# An antibody Fv on the loops of Replication protein A3

The starting design is an antibody Fv that sits across two neighboring loops, and their adjoining strands, on Replication protein A3 from Percomorphaceae.

Target sequence: MAGILDVPKPRITCSLLSQYISRPVCFVGRVEKVHPTGKTFTVADGEGKIATVELNDPLEEGLSGIVEVIGMVSNKGVLMASTYNLLREDKGIPFDLELYTEALKVIHDFPQHYPFEVAASG

Starting design: VH: EVQLVQSGAEVKKPGESLKISCKGSGYTDTDYFDAWVRQMPGKGLEWMGMIFSDNLKTRYSPSFQGQVTISADKSITTAYLQWSSLKASDTAMYYCARMIEENDELSMYWGQGTLVTVSS VL: DIVMTQTPLSSPVTLGQPASISCRSSQSLDKPVGGTYLSWLQQRPGQPPRLLIYKVSDRASGVPDRFSGSGAGTDFTLKISRVEAEDVGVYYCMQLRLGRLTFGGGTKVEIK

This is the structural model for those sequences.
């Protein structure tokens, strides 16, 4: 029996957070500020808009660079992380967060052309 | 007003166990984290470790890892510091400090301290 | 681990004169990695510590404006513009990073 973990998680930007309340998402952004408790950090998308990420387990080490966050969007628009991964910048080539963000806007504007589904309720 | 009240002074012998407490009052439903701080007679402040109120995860100073246990009871807003076997070198004042962080602001409240005397 | 080094160890001051206390961290506190709440505590004789300054320069509630904090990077300063008798005590810088606290060694302020 397939669980919720088998459902593709939409990749979103900050402008879409309000549309994905209580839904699992994937968010990629640049770490901007780590809270001194390690419970939260902020990330910027390619448009420079800021989202807050909240962790169940506080960071044990500092965090910087481009991160991929997988989690749920809270009612307050906070990314409640299940996990996160640092994205490596291969061979000194920086990750093009602006291009990534523009690609996502296209994907979300034209859903009929991308194999990208959210289970319909009922 | 937030207040922290620590358990009373203790006089113990080496090898005895001890658990001291730090109870908060005057809170709303706000997450916090508690630190335990040692001050040996005539000395400065030393961080021993901390506990997060929401998930009870702990962090210890390397100097105190394995030497003490930090725990909490969220239902009564109380944190604990515990030794399984006291040493004379544990004679000190022990403070709790409760930190609340909201909207990029830090509030910090200190208990009155618990004097622990360990002597034969 | 970050080491916080305070100078001077003792600061005898004439009433009404300024005092200045320095705190140096072994690593820069400016980076977004780990975030920093550089703070200053006051411990009067026989009392628990209390928070004076947080986030380098923000005064805690009820702290008189004669106390000010400044600094960046590795170097931070607490200033008392006009020392009063009630300011006698030990002052600690404190760093909060990823749930860990680190204290400086303390600076004793006393009236000469």
């Amino acid at each position: 029996m397939a669980g919720i973990l088998d459902v593709p998680k939409p990749r979103i930007t900050c402008s879409l957070l309000s549309q994905y309340i209580s839904r699992p998402v994937c968010f990629v952004g640049r770490v901007e500020k780590v809270h001194p408790t390690g419970k939260t950090f902020t990330v910027a998308d390619g448009e420079g808009k800021i989202a807050t990420v909240e962790l169940n387990d506080p960071l044990e080490e500092g965090l910087s660079g481009i991160v991929e966050v997988i989690g749920m969007v809270s009612n307050k628009g906070v990314l409640m992380a299940s996990t996160y991964n640092l994205l490596r910048e291969d061979k000194g080539i920086p990750f093009d967060l602006e291009l990534y963000t523009e690609a996502l806007k296209v994907i979300h504007d034209f859903p009929q052309h991308y194999p990208f589904e959210v289970a319909a309720s009922g | 007003e937030v207040q922290l009240v620590q358990s009373g002074a203790e006089v113990k012998k080496p090898g005895e166990s001890l658990k001291i407490s730090c109870k908060g009052s005057g809170y709303t439903d706000t997450d916090y984290f508690d630190a335990w701080v040692r001050q040996m007679p005539g000395k400065g402040l030393e961080w021993m470790g901390m506990i997060f109120s929401d998930n009870l995860k702990t962090r210890y100073s390397p100097s105190f890892q394995g030497q003490v246990t930090i725990s909490a009871d969220k239902s009564i807003t109380t944190a604990y510091l515990q030794w399984s076997s006291l040493k004379a070198s544990d004679t000190a004042m022990y403070y709790c400090a409760r930190m609340i962080e909201e909207n990029d602001e830090l509030s910090m409240y200190w208990g009155q301290g618990t004097l622990v005397t360990v002597s034969s | 681990d970050i080491v916080m080094t305070q100078t001077p160890l003792s600061s005898p001051v004439t009433l009404g004169q300024p005092a200045s206390i320095s705190c140096r961290s072994s690593q820069s506190l400016d980076k977004p990695v780990g975030g920093t709440y550089l703070s200053w505590l006051q411990q009067r004789p026989g009392q628990p510590p209390r928070l004076l300054i947080y986030k380098v320069s923000d005064r805690a509630s009820g702290v008189p404006d004669r106390f000010s904090g400044s600094g960046a990077g590795t170097d931070f300063t607490l200033k008392i513009s006009r020392v009063e008798a009630e300011d006698v005590g030990v002052y600690y810088c404190m760093q909060l990073r990823l749930g860990r606290l680190t204290f400086g060694g303390g600076t004793k302020v006393e009236i000469k």

All structures and outcomes here are computed predictions about the interface, not measurements. Residues are numbered sequentially along each chain, rather than by an antibody scheme.

VL gathers around target Pro36: VL Tyr37 and Leu96 lie against it, while VL Leu98 and Gly99 hydrogen-bond to it, backbone to backbone. VH Phe33 rests on target Thr37, and VH Phe52 on target Lys39 and Pro58. Salt bridges link VH Asp54 to target Lys39 and VH Asp104 to target Lys33. Each trial alters the best design so far, called the parent.

## The CDR1 loops

Trial 1 makes VL T36S and comes out about level with the parent in the prediction. VL Thr36 has no steady contact with the target, and serine, a methyl group smaller, only grazes target Pro36. Threonine stays.

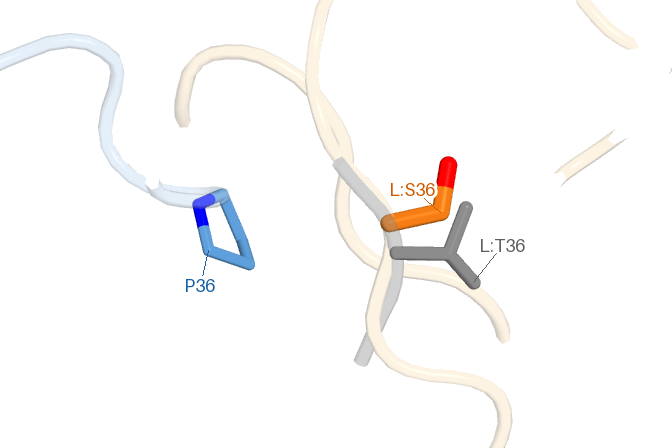
VL T36S near target Pro36, with the old side chain in gray, the new one in orange and the target in blue. Throughout, dashed lines are the polar contacts of just the one model drawn; some don't hold up in repeat predictions, and the text doesn't count them.

Trial 2, VH D31N, also finishes about even. Neither aspartate nor its neutral counterpart asparagine holds a contact with the target, which may be why the charge matters little. The change is not kept.

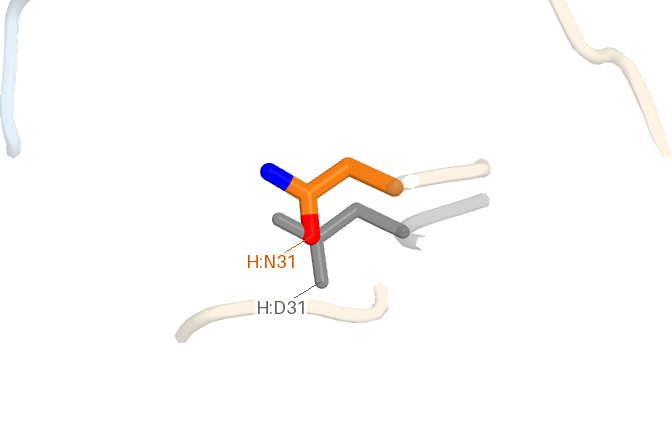
VH D31N, with no target residue close enough to draw.

## Around target Pro36 and Glu61

Trial 3 pairs VH R59M with VL L98M and falls far behind. In the parent, VH Arg59 hydrogen-bonds to the backbone of target Pro58 and Leu59, and VL Leu98 leans on target Glu61. Methionine cannot supply arginine's side-chain hydrogen bonds, but the variant has no reliable modelled placement, and neither change can be blamed alone.

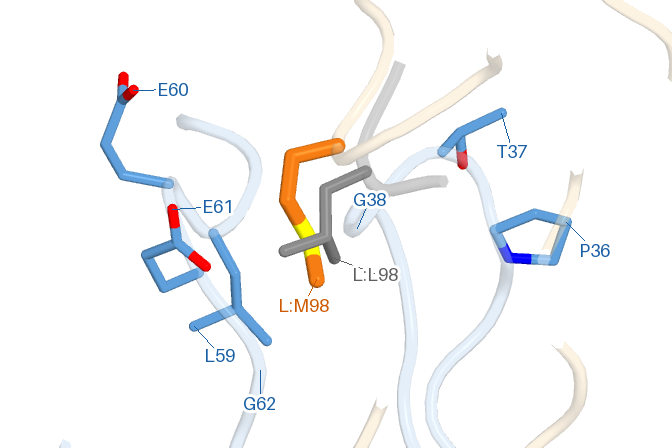
VL L98M beside target Pro36 to Gly38 and Leu59 to Gly62.

Trial 4 tries VL L98S, which comes out far behind. Serine could in principle keep the backbone bond to target Pro36, but it lacks the bulk that leucine lays against target Glu61. Lost packing is only an inference, since the prediction cannot settle where this variant sits.

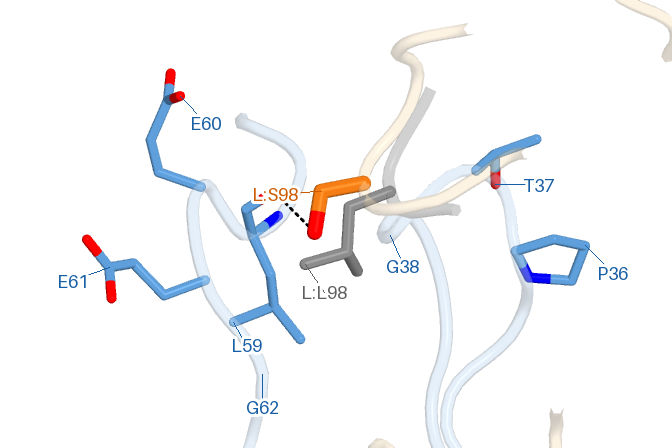
VL L98S with target residues including Pro36, Leu59 and Glu61.

In trial 5, VL L98V lands behind the parent. Valine is hydrophobic too, but shorter and branched nearer the backbone, so it may not reproduce leucine's fit against target Glu61. Its own contacts are too uncertain to read, and the starting design remains the parent.

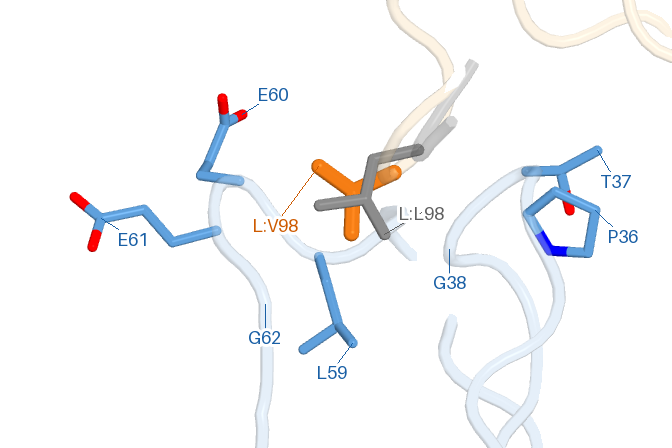
VL L98V facing the target loops that carry Pro36 and Glu61.

## The CDR3 loops along target Lys33 to Thr37

Trial 6 makes VH E101I and comes out ahead in the prediction. VH Glu101 touches and hydrogen-bonds to target His35; isoleucine gives up that bond and lies against both His35 and Pro36. These rings plausibly suit a nonpolar neighbor better than a charge that must shed water. Elsewhere, VL Val33 gains contact with target Glu32 and a backbone bond to target Val34, and VL Arg100 forms a salt bridge with target Glu60. This variant becomes the parent.

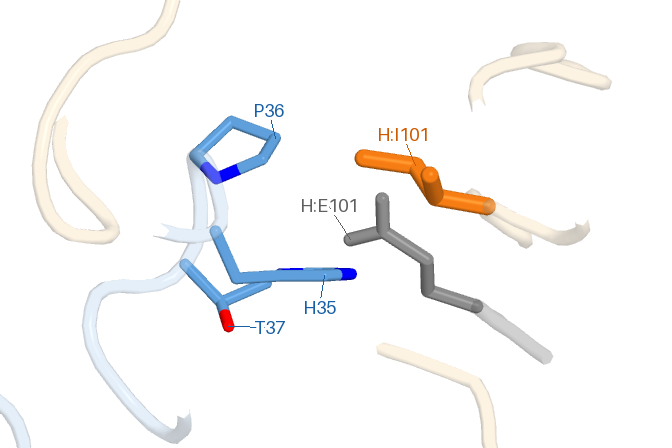
VH E101I beside target His35, Pro36 and Thr37.

Trial 7 combines VH D104Y and VL G99N, and ends far behind the new parent. Tyrosine removes the charge that pairs VH Asp104 with target Lys33. Asparagine adds a side chain where VL Gly99 now bonds to the backbone of target Pro36 and Thr37. Either could hurt, and no dependable structure emerges to tell them apart.

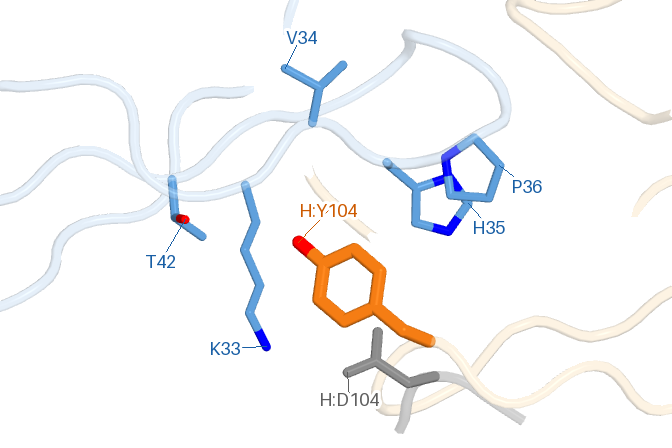
VH D104Y near target Lys33 to Pro36 and Thr42.

With VL L98K and G99Y, trial 8 likewise trails by a wide margin. The parent's VL Leu98 nestles against target Leu59 and Glu61, while VL Gly99 lies close along the target backbone. A charge and a large ring may disrupt that fit, though the variant cannot be placed with confidence and the effects are not separated.

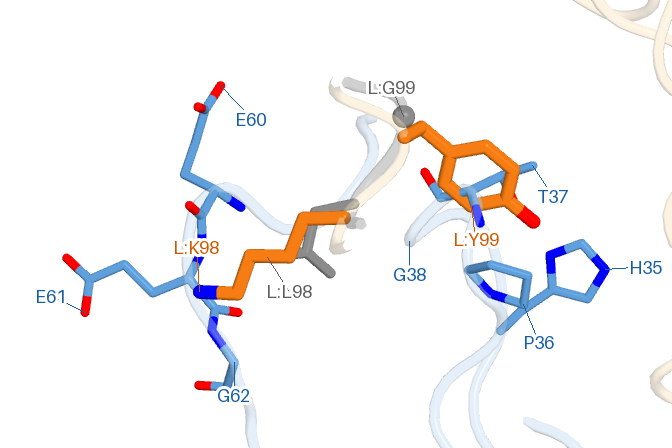
VL L98K and G99Y laid onto the parent's pose, near target His35 to Gly38 and Glu60 to Gly62.

## VH CDR2 and the VL loops

Trial 9 brings together VH F52E and VL V33K, for a result about level with the parent. VH Phe52 covers target Thr37, Lys39 and Pro58, whereas glutamate meets only Lys39 but adds a salt bridge to it. The new VL lysine touches target Lys33 where valine touches target Glu32, and keeps the backbone bond to target Val34. VL Gly35 also gains a backbone bond to that valine. Gains and losses may cancel, and neither change is carried forward.

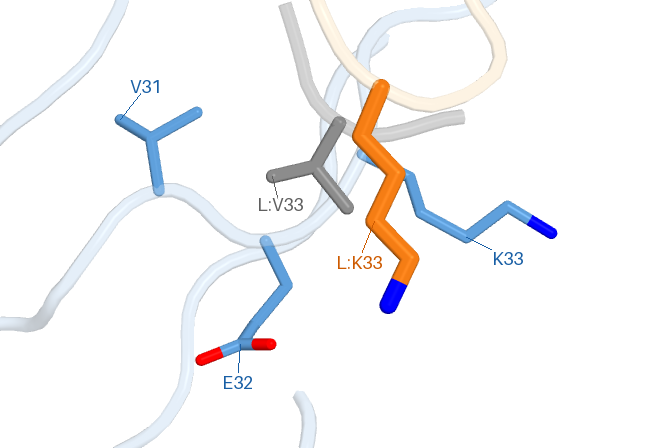
VL V33K alongside target Val31, Glu32 and Lys33.

Trial 10 repeats VL L98V, now alongside VH Ile101, and again comes out behind. This time the contacts are readable: valine keeps the backbone bond to target Pro36 and the contact with target Glu61, but touches target Gly38 in place of Leu59. That suggests leucine's reach matters even when the backbone bond survives.

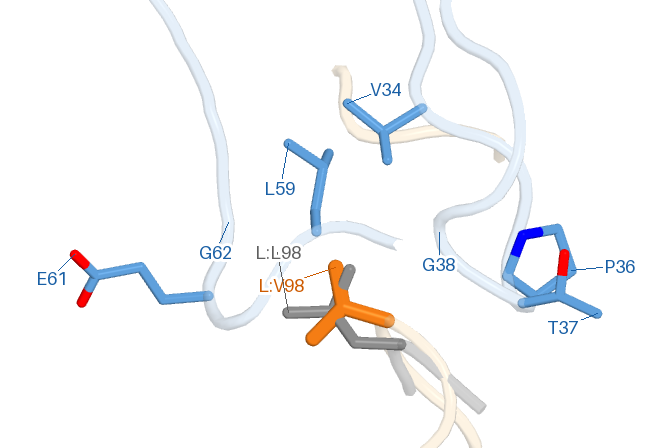
VL L98V among target residues including Pro36, Gly38, Leu59 and Glu61.

Trial 11, VH D104N with VL G99S, drops far behind. Both changes look mild, yet asparagine has no charge for the salt bridge to target Lys33, and even serine may crowd the backbone pairing with target Pro36 and Thr37. Without a trustworthy model of the complex, the cause stays open.

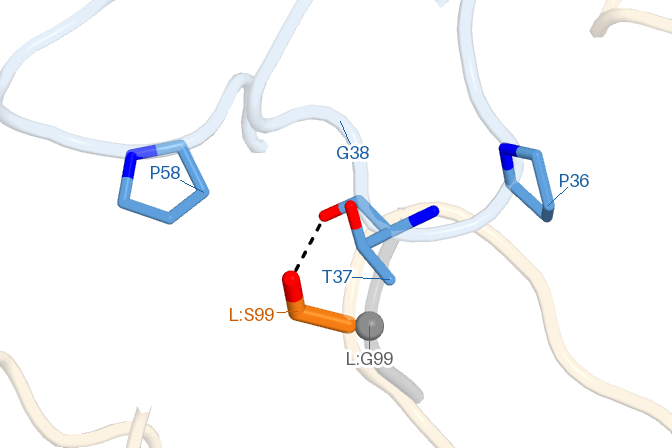
VL G99S near target Pro36, Thr37, Gly38 and Pro58.

In trial 12, VL R97K leaves the prediction about unchanged. Arginine only brushes target Pro36 and Gly62, and lysine, with the same charge, brushes Pro36. VL Pro32 and Val33 lose their contacts with target Val34 at no evident cost. The parent stays as it is.

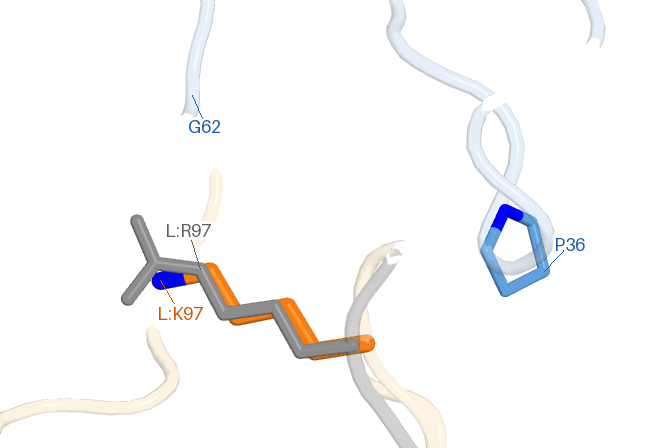
VL R97K near target Pro36 and Gly62.

Trial 13 joins VH D31N to VH K57R and moves ahead. VH residue 31 still has no steady target contact. VH Arg57 keeps lysine's salt bridge to target Asp57, though not its packing there. Meanwhile, VH Asn55 gains a hydrogen bond to target Lys39, and VL Val33 loses touch with target Glu32. Since D31N alone is neutral in the starting design, K57R is the likelier contributor, perhaps because arginine's broad charged group pairs well with aspartate. Both changes pass into the parent.

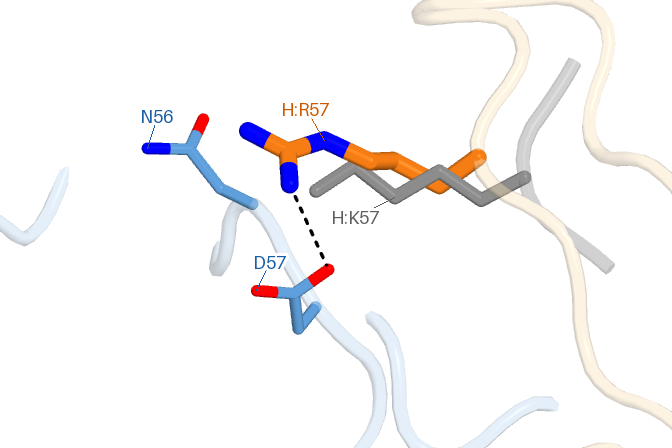
VH K57R beside target Asn56 and Asp57.

## Beside target Pro36 and Lys39

Trial 14 makes VL L96M and comes out far behind. Methionine rests on target Pro36 as leucine does, while across the interface VH Asn55 loses its bond to target Lys39. Branched leucine may fit the proline better than a flexible chain, but the contacts do not explain so large a drop.

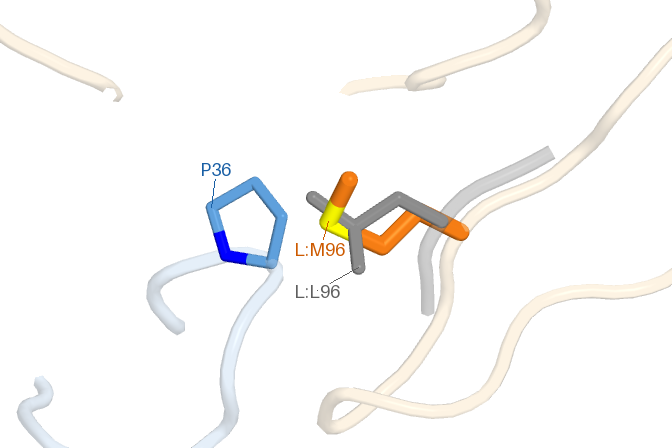
VL L96M against target Pro36.

Trial 15, VL R97Y, pulls ahead in the prediction and becomes the parent. Like arginine, tyrosine only skims target Pro36 and Gly62, though VL Val33 regains its contact with target Glu32. The ring might help arrange the neighboring VL loops; its direct contacts offer no clear reason for the gain.

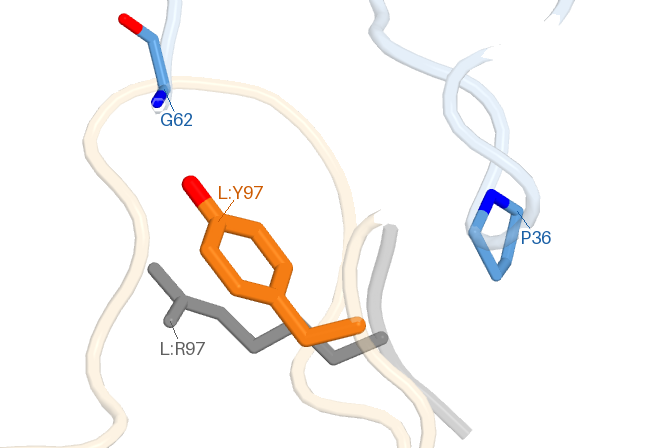
VL R97Y with target Pro36 and Gly62.

In trial 16, VH N55Y finishes far behind. Asparagine hydrogen-bonds to target Lys39 and the backbone of target Asn56. Tyrosine instead lies against target Lys39 and Glu54 and bonds to the latter, while VH Phe52 loses contact with target Lys39 and VH Arg57 with target Asn56. The larger residue seems to unsettle a compact polar network and is not kept.

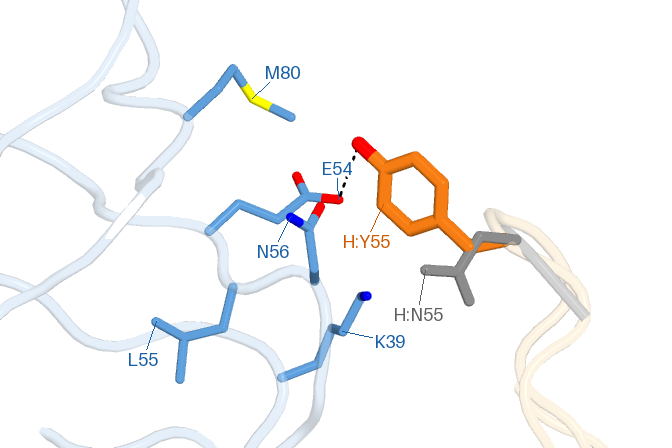
VH N55Y among target Lys39, Glu54, Leu55, Asn56 and Met80.

Trial 17 makes VL L98H, which falls far behind the parent. Histidine preserves leucine's contacts with target Pro36, Leu59 and Glu61, touches target Gly38, and adds hydrogen bonds to the backbone of Leu59 and Glu61. VH Arg57 loses contact with target Asn56. The contacts alone would not suggest this outcome; possibly the new bonds fail to repay the cost of burying a polar ring.

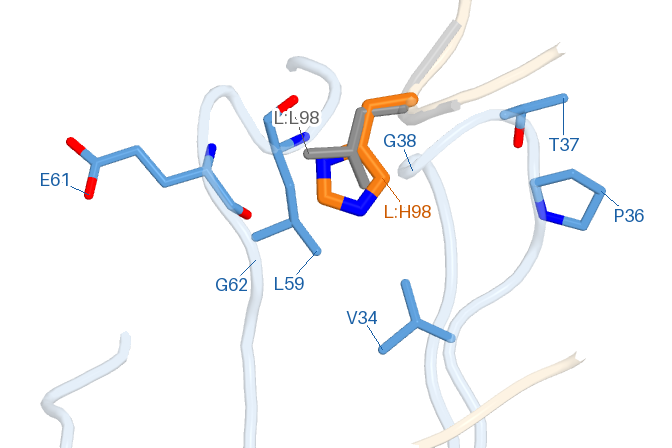
VL L98H among target residues including Pro36, Gly38, Leu59 and Glu61.

## The whole interface

The best design is the one from trial 15, carrying VH D31N, K57R and E101I with VL R97Y. It comes out far ahead of the start, with a confidently predicted interface.

Final design: VH: EVQLVQSGAEVKKPGESLKISCKGSGYTDTNYFDAWVRQMPGKGLEWMGMIFSDNLRTRYSPSFQGQVTISADKSITTAYLQWSSLKASDTAMYYCARMIIENDELSMYWGQGTLVTVSS VL: DIVMTQTPLSSPVTLGQPASISCRSSQSLDKPVGGTYLSWLQQRPGQPPRLLIYKVSDRASGVPDRFSGSGAGTDFTLKISRVEAEDVGVYYCMQLYLGRLTFGGGTKVEIK

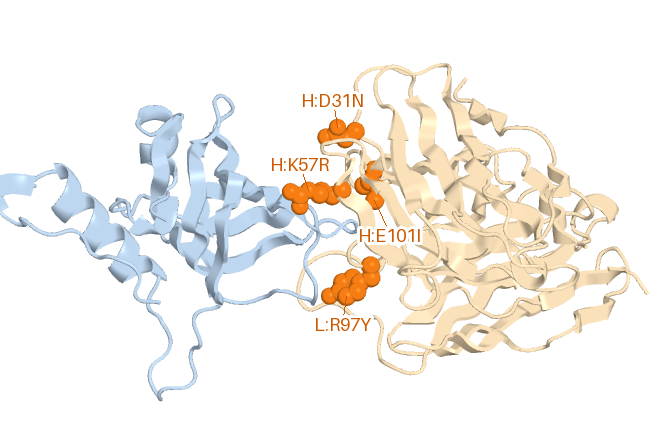
The final complex, with the target in pale blue, the binder in pale orange and side chains that differ from the start as orange spheres.

The predictions favor a closely fitted, largely nonpolar surround for target Pro36: isoleucine at VH 101, leucine at VL 96, and leucine at VL 98 reaching to target Leu59 and Glu61. Tyrosine is favored over arginine at VL 97, despite little direct contact. Glycine at VL 99 for backbone pairing and aspartate at VH 104 for target Lys33 look worth keeping, although both are changed only in pairs.

Around target Lys39 and Asn56 to Glu60, the modelled interface favors polar partners: a compact asparagine at VH 55, probably arginine at VH 57 for target Asp57, and the retained VH Arg59 and VL Arg100 for target Glu60. The predictions argue against a bulky ring at VH 55, methionine at VL 96, and shorter or more polar residues at VL 98, even when they add hydrogen bonds.